# A minibinder interface on a DUF5655 domain-containing protein

Target, a DUF5655 domain-containing protein from Alphaproteobacteria (possibly one domain of it): MSDGAYMIRDDNTLVEMRSSPFESEELLQRLLATHPSLIAGDAVDPTRPRRWLLIAREQAVPGEEGGSGRWSLDHLFVDQDGVPTLVEVKRASDTRGRREVVAQMLDYAANGVVYWPIDAIKQQFERTCASSERDADEALREHLGRPDADLNEFWRNVEVNLRAGRIRMVFIADVIYPELKRIVEFLNEQMSPAEVIALEIKHYTGQGLRTLVPRLIGRTAEAERRKSTRSSSTTDSPRPELNPEEWFARLTEQRGVGETAVARAIYDWWVARGGKYEITTAQKPSMIVKLEHERGHCWPSIMRTNGRVTTALCYVMRSAPFDAVEARREVLEKLQRTFGQRYGERAVDGEPYVPLALLQEPADLEKLFAIWQSMIDRIRAGA

Starting minibinder: MSYEEEFEEFIEELLKNIDNMTNSEVIEQILEFMDKSDKPIDEQLIEIFDRLSKAGFHLFFKN

Backbone model:
Amino acid sequence: MSDGAYMIRDDNTLVEMRSSPFESEELLQRLLATHPSLIAGDAVDPTRPRRWLLIAREQAVPGEEGGSGRWSLDHLFVDQDGVPTLVEVKRASDTRGRREVVAQMLDYAANGVVYWPIDAIKQQFERTCASSERDADEALREHLGRPDADLNEFWRNVEVNLRAGRIRMVFIADVIYPELKRIVEFLNEQMSPAEVIALEIKHYTGQGLRTLVPRLIGRTAEAERRKSTRSSSTTDSPRPELNPEEWFARLTEQRGVGETAVARAIYDWWVARGGKYEITTAQKPSMIVKLEHERGHCWPSIMRTNGRVTTALCYVMRSAPFDAVEARREVLEKLQRTFGQRYGERAVDGEPYVPLALLQEPADLEKLFAIWQSMIDRIRAGA
Amino acid sequence: MSYEEEFEEFIEELLKNIDNMTNSEVIEQILEFMDKSDKPIDEQLIEIFDRLSKAGFHLFFKN
């Protein structure tokens, strides 16, 4: 097995990277929580790459209905179809590590189909989001890639998957030995629809640089076919829609007439440019504008009753040229300069917002419209 | 005693008691048995679960 890698610097010199043990399980666990793409969702499902929503770190796994946890799970994720994904991280530092991983795999295979109370999972997700100063409903909608997603249906799908045993266990280690690969393959032949995956994350170091390379190790083609027939329930349930006046009334109750006047101007501005508004049916309904064009559609902006209006770069990236990060960064930088906002680096893939309170002067609102008009023009040109 | 003799005794004793055991107890007994031998853990495990399946015991979730 290859034990080396190379990185190329900007001046085309090579840095030789050597395989080395990952020194801290805690660091890897933290990186998985903050950067779930390390779990190689495209390797797990090449036709529909998996996205991972972090529910909890150190999640207790119940031993029986309503009982105390049987053991503690390093991470609980849910994918975009509501399939719970249990992650365990082990350093394979010695032969005892292999024994412990096998014991955990057997316990999962025999006992891992559990009935968690869905409300407990939702509450834990909300706590996780709060600790990161992140709104749970917004995070979930971004995970689903649709600002109009039915969040209640998503949680119902999670519960259905749990009850049906449609769950995934991912064992992550820096080294996966051939014996473990065979055990994973065997277990997957014995289980349905539940699955076990072994993921190797190799750690390389060189000249002060460190890199992590994920590699999926264990699944059989037969087991993969058998497990891929899981049901994905998408009901476009009829939602009681607020009309725009009802939405503006709620904004007025929370933010006052001044901010509502700004929101009405924004609404009219988008409608004049072909935007079509929908209002979400969640507990905190949002005004979502859809922009259709020759090459598709996107959702460039969202208004919320907490007095915020977004430029939704995560939903604009559907439309060229904003599928390129540099195009989105230009918009983000304009927002920062124009409104004195400071956005984190992740905002190029998120929903940077401007408080409506900062837009009450017509000249300031016109600056936002200029940014959005440039965005519309580029989307319609495809450039 | 030969491995094959120890294996058959283990399987017989396990199956005798298995209806009164939790899954965790069954797994613990299997792990303890495998620790007594130098045989590869994957080979032992697959054979043990094959014998349990032939006797009609299925510890793993399956549709």

The binder has 63 residues, so every higher residue number here belongs to the target. At the start, binder helix 2 lies along target residues R99 to N111, helix 3 meets V102, L106 and the stretch from E179 to F186, and the tail loop reaches A109, V113 and S192.

Structures and effects on binding alike are computational predictions, and none has been measured. Each variant is made from, and compared with, the best design so far, called the parent.

## The surface around target L106 and F186

The first variant combines L45→F, L59→M, F60→K and K62→R. L45 rests on target L106, F60 sits among A109, A110, L187 and Q190, and L59 and K62 only graze the surface. It ranks far worse, and cannot be placed reliably on the target. A charged lysine probably suits F60's largely nonpolar site poorly, though the other edits may contribute.

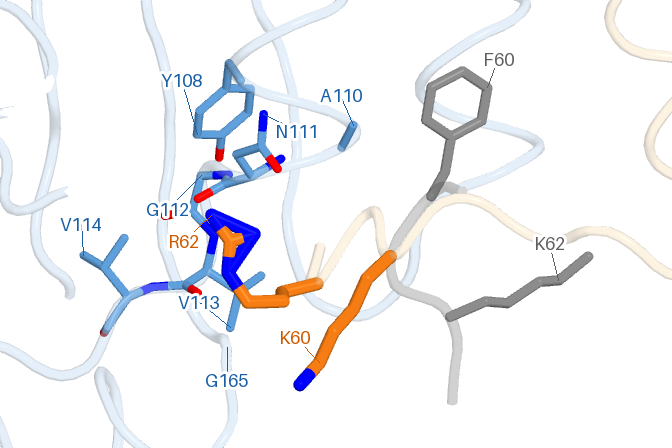
K62→R and F60→K near target A110, N111 and V113, with old side chains gray, new ones orange and target residues blue. The close-ups each come from a single predicted structure, whose polar contacts are dashed; some don't hold up in repeat predictions, and the text doesn't count them.

Next come L31→I, I41→Y and L45→H. L31 touches target R99 and A103, I41 touches V102, and L45 touches L106. The modelled interaction gets much weaker, leaving no dependable binding position. Rings bearing polar groups may fit badly where aliphatic side chains meet.

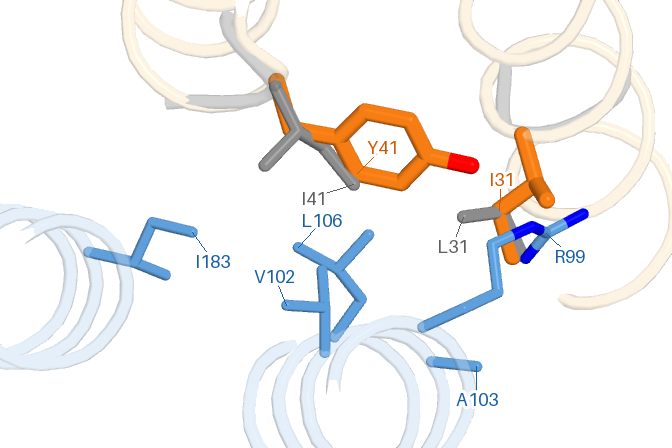
L31→I and I41→Y beside target R99, V102 and A103.

In I18→V, F49→T and S53→Q, only F49 starts with steady contacts, against target L106 and F186. This variant ranks higher and becomes the parent. The binder shifts: T49 keeps the F186 contact, Q53 hydrogen-bonds to Q190, and V18 makes no steady contact. A smaller residue at 49 may let helix 3 resettle while the longer glutamine reaches a polar partner, but neither edit is tested alone.

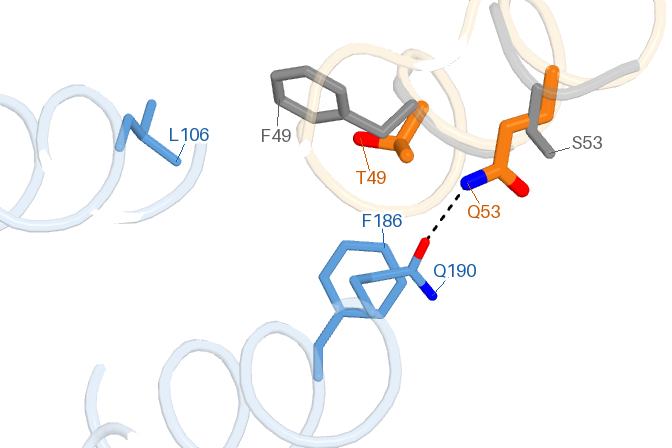
F49→T and S53→Q with target L106, F186 and Q190.

## Helices 2 and 3 and their polar neighbours

Another variant carries D42→S, K54→E, A55→G and K62→R. D42 forms a salt bridge with target R182 and lies against E179 and I183. K54 and A55 lack steady partners, and K62 brushes E189, Q190 and S192. The result is predicted to bind more tightly, and all four edits are carried forward.

The binder moves again. S42 hydrogen-bonds to target E179, while E54 forms salt bridges with R304 and R308 and a backbone hydrogen bond with E351. G55 skims R346 and A347, and R62 leans on S192. Elsewhere, binder V18 and D19 engage R346 and E28 pairs with R99, although S24 loses N111 and L45 loses I183. Better charge matching is a plausible reason for the gain, since an acid leaves E179's side and another appears beside arginines.

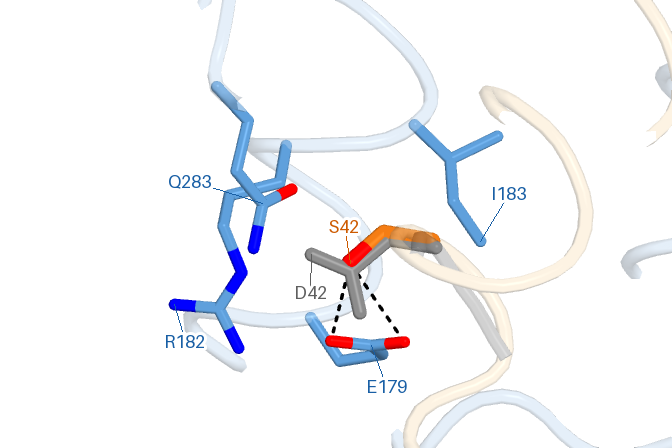
D42→S among target E179, R182, I183 and Q283.

N23→W, I27→F, L45→I and F61→I all alter contact residues. N23 hydrogen-bonds to target N111 and the A110 backbone, I27 and L45 meet L106, and L45 also meets F186. F61 touches V113 and G165 and makes backbone bonds with A109 and S192. The variant ranks far lower, with its placement uncertain. Large aromatics may crowd helix 2, and tryptophan is unlikely to reproduce asparagine's hydrogen bonds.

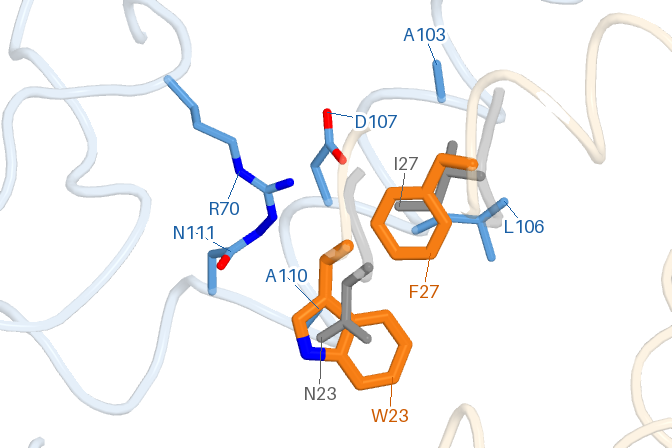
N23→W and I27→F near target L106, A110 and N111.

The set N23→L, S42→K and I46→N revisits that asparagine, along with S42, bonded to target E179, and I46, lying against F186 and Q283. Predicted binding is much weaker, and no trustworthy arrangement emerges. Swapped polarity could explain it: leucine's side chain cannot hydrogen-bond, and asparagine offers F186 little nonpolar surface.

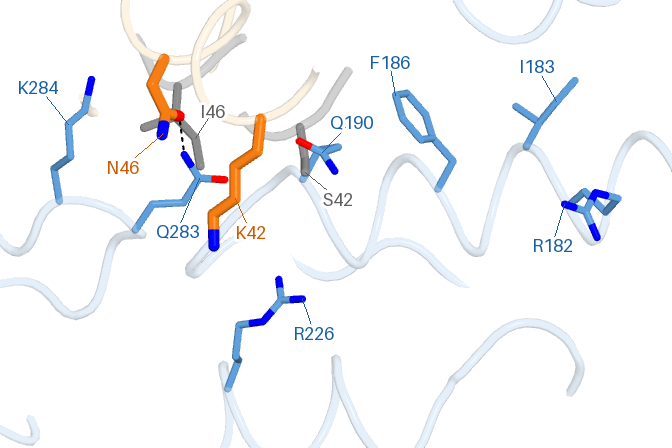
S42→K and I46→N beside target R182, F186 and Q283.

With I41→Y, E43→V and L45→A, the changes fall on helix 3. I41 touches target V102 and bonds to E179 through its backbone, L45 touches L106 and F186, and E43 has no steady partner. This ranks far below the parent and has no reliable pose. Tyrosine may be too large and alanine too small. Every replacement of L45 accompanies a large drop, though always alongside other edits.

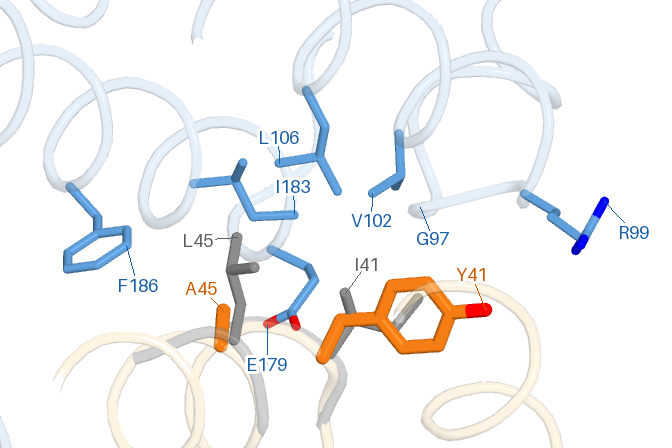
I41→Y and L45→A with target V102, L106, E179 and F186.

## The flanks at target R99, R308 and R346

E28→D and D35→E resize acids that pair with target R99, while N63→D alters a residue touching A164, S192 and P193. The ranking is essentially unchanged, so the parent stays. The salt bridges survive, D63 keeps S192 and P193 while trading the A164 hydrogen bond for another to S192, and binder I27 gains D107. R99's flexible side chain seems to accommodate either acid length.

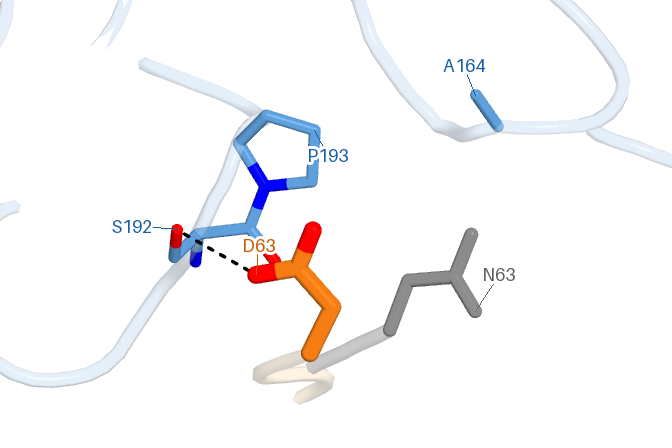
N63→D next to target A164, S192 and P193.

The following variant makes I27→Q, L31→V, E54→L and F60→L. I27 touches target L106, L31 touches V102 and A103, E54 pairs with R304 and R308, and F60 nestles among L106, A109, A110, L187 and Q190. The modelled interaction weakens sharply. In a shifted pose, Q27 still reaches L106 and V31 meets R99 and A103, but L54 has no steady partner and L60 makes only glancing contact. V18 and D19 also release R346. Losing the charge at 54 and the ring at 60 probably loosens separate parts of the interface.

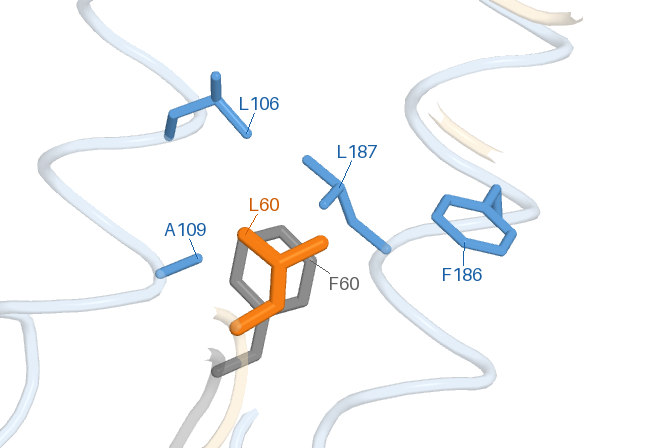
F60→L amid target L106, A109, F186 and L187.

I27→Q also appears with G56→H and R62→Y. In the parent, I27 meets target L106, G56 lightly contacts R346, D349 and G350, and R62 meets S192. This combination ranks much worse. Q27 lies against L106 and A110, H56 grazes Q341 and R342, and Y62 finds G112, V114 and G165. However, the binder moves, separating D19 from R346 and N23 from A110, and the new contacts apparently do not compensate.

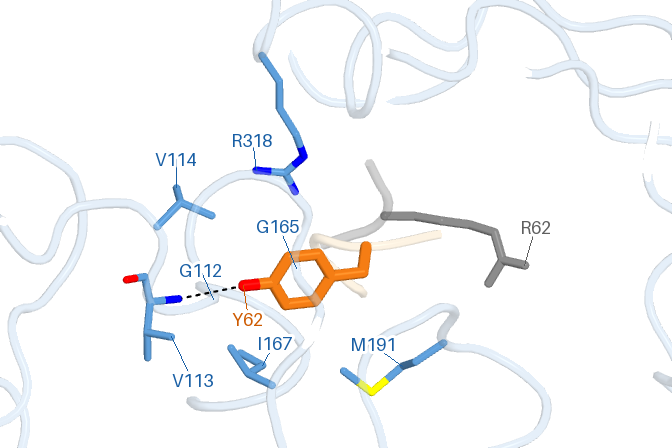
R62→Y near target G112, V114 and G165.

I41→M, G55→D and G56→A replace the isoleucine on target V102 and the glycines skirting R346. The variant is predicted to bind far more weakly. M41 keeps the old contacts and adds R99, D55 just reaches N306, and A56 has no steady contact. As the binder shifts, E25 pairs with R346, V18 and D19 leave it, and E47 loses K284. The glycines may permit a close approach or a backbone turn that larger residues hinder.

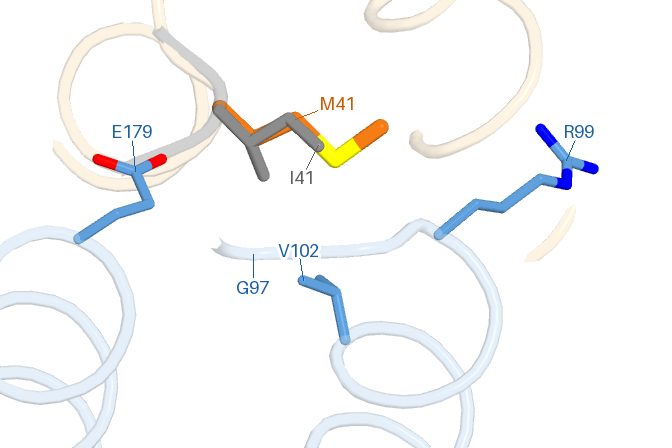
I41→M with target G97, R99, V102 and E179.

In V18→Q, L31→Y, D35→Y and E54→F, the old valine touches target R346 and the leucine V102 and A103. D35 pairs with R99, and E54 with R304 and R308. The ranking falls steeply, and the binder's position is unresolved. Removing acids that face arginines is a likely cost, as is extra bulk at 31.

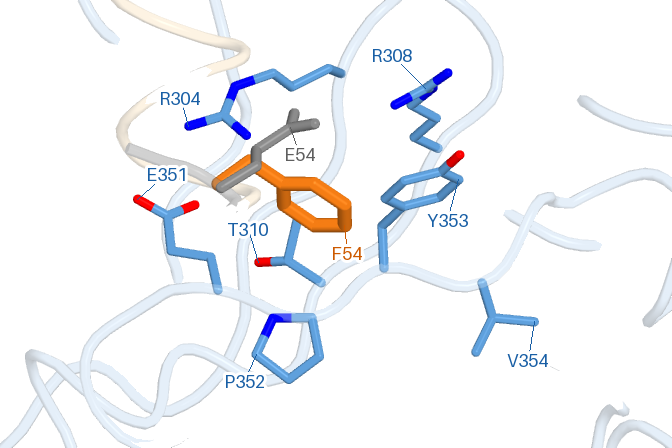
E54→F beside target R304, R308, E351 and Y353.

V18→Q is then combined with D35→S and Q53→E. V18 and D35 contact target R346 and R99 respectively, and Q53 now only brushes G350 and E351. The variant ranks far lower, without a convincing pose. Serine cannot keep the salt bridge, and E53 might repel E351, but the effects cannot be separated.

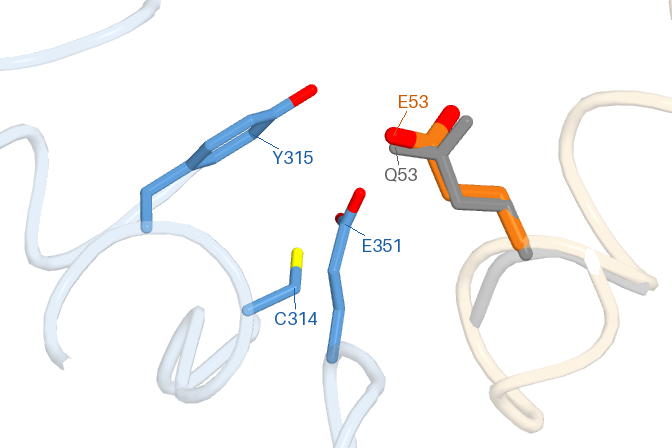
Q53→E near target C314, Y315 and E351.

## The tail loop and the middle of helix 3

E8→D, R51→K and F61→P change two neighbours of target R308, the salt-bridged E8 and the like-charged R51, plus F61, which touches V113 and G165 and bonds to the A109 and S192 backbones. Predicted binding holds about level, and the parent is retained. D8 loses the salt bridge, K51 remains near R308, and P61 settles on A110. Binder H58 gains C314 while E54 loses R304. The lost contacts appear dispensable or offset by the gains.

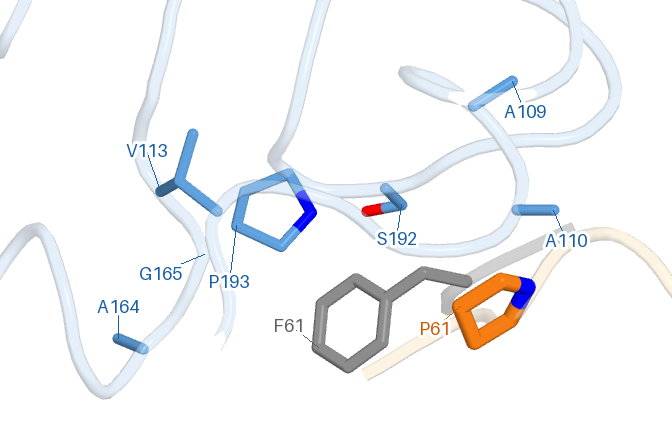
F61→P among target A109, A110, V113 and S192.

For E8→Q, P40→A and I46→T, the old contacts are E8's salt bridge with target R308, P40's faint touch on E179, and I46's fit against F186 and Q283. The modelled interaction is far weaker, with no well-defined placement. Since E8 can lose its bridge in another variant without a drop, suspicion falls on reduced nonpolar contact at 46 or an altered backbone at 40.

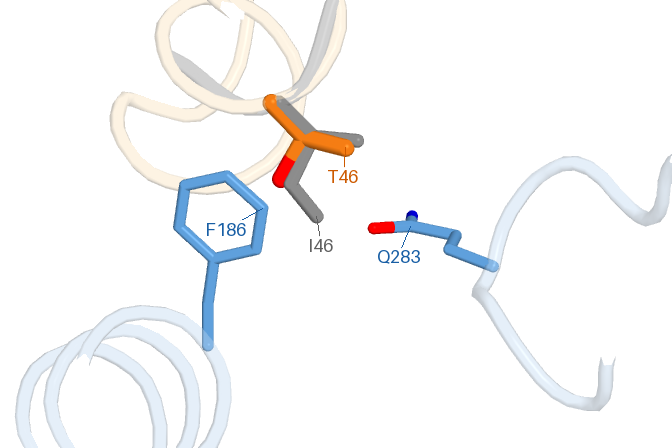
I46→T beside target F186 and Q283.

E8→D and F61→P return with D50→Y. E8 pairs with target R308, F61 lies against V113 and G165, and D50 has no steady contact. This variant ranks better and replaces the parent. D8 again loses its partner and P61 meets A110. Y50 lies against F186 and R304 and hydrogen-bonds to S286 and the K284 backbone. Nearby, S42 gains R182 and Q283 and E43 gains K284, while L45 loses F186, E47 loses K284 and F57 loses R346.

Tyrosine is the likeliest source of the gain, offering both a ring to pack and a hydroxyl to bond. The comparison is imperfect, because the earlier variant with D8 and P61 also carries R51→K.

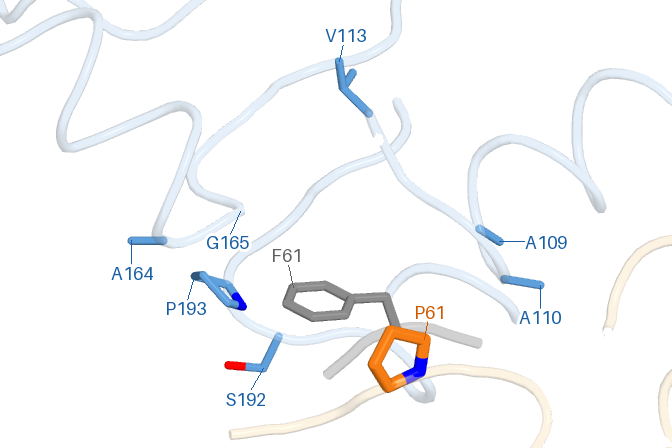
F61→P with target A110, V113, G165 and S192.

## The interface as a whole

This last variant is the best overall and ranks far above the start, with a confidently predicted interface. It carries E8→D, I18→V, D42→S, F49→T, D50→Y, S53→Q, K54→E, A55→G, F61→P and K62→R.

Final design: MSYEEEFDEFIEELLKNVDNMTNSEVIEQILEFMDKSDKPISEQLIEITYRLQEGGFHLFPRN

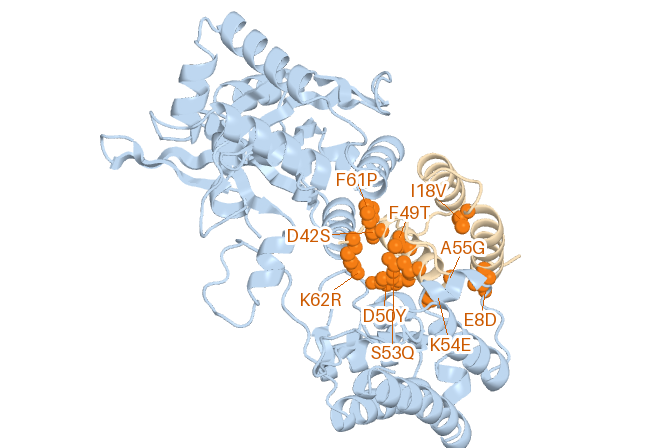
The final complex, with the target pale blue, the binder pale orange and side chains that differ from the start as orange spheres.

The predictions favor a nonpolar centre, with aliphatic side chains at binder positions 27, 31, 41, 45 and 46 and phenylalanine at 60 covering target V102, L106, F186 and L187. Around it, they favor hydrogen-bonding residues such as N23, S42, Y50 and Q53, a compact T49, and acids facing the target's arginines: D19 for R346, positions 28 and 35 for R99, and E54 for R304 and R308.

Acid length at 28 and 35 looks flexible, and proline is tolerated at 61. Because edits come in groups, these preferences remain inferences. The predictions argue against enlarging the central aliphatic residues to aromatics or making them polar, replacing N23 or F60, adding side chains at glycines 55 and 56, and removing the negative charge at 35 or 54.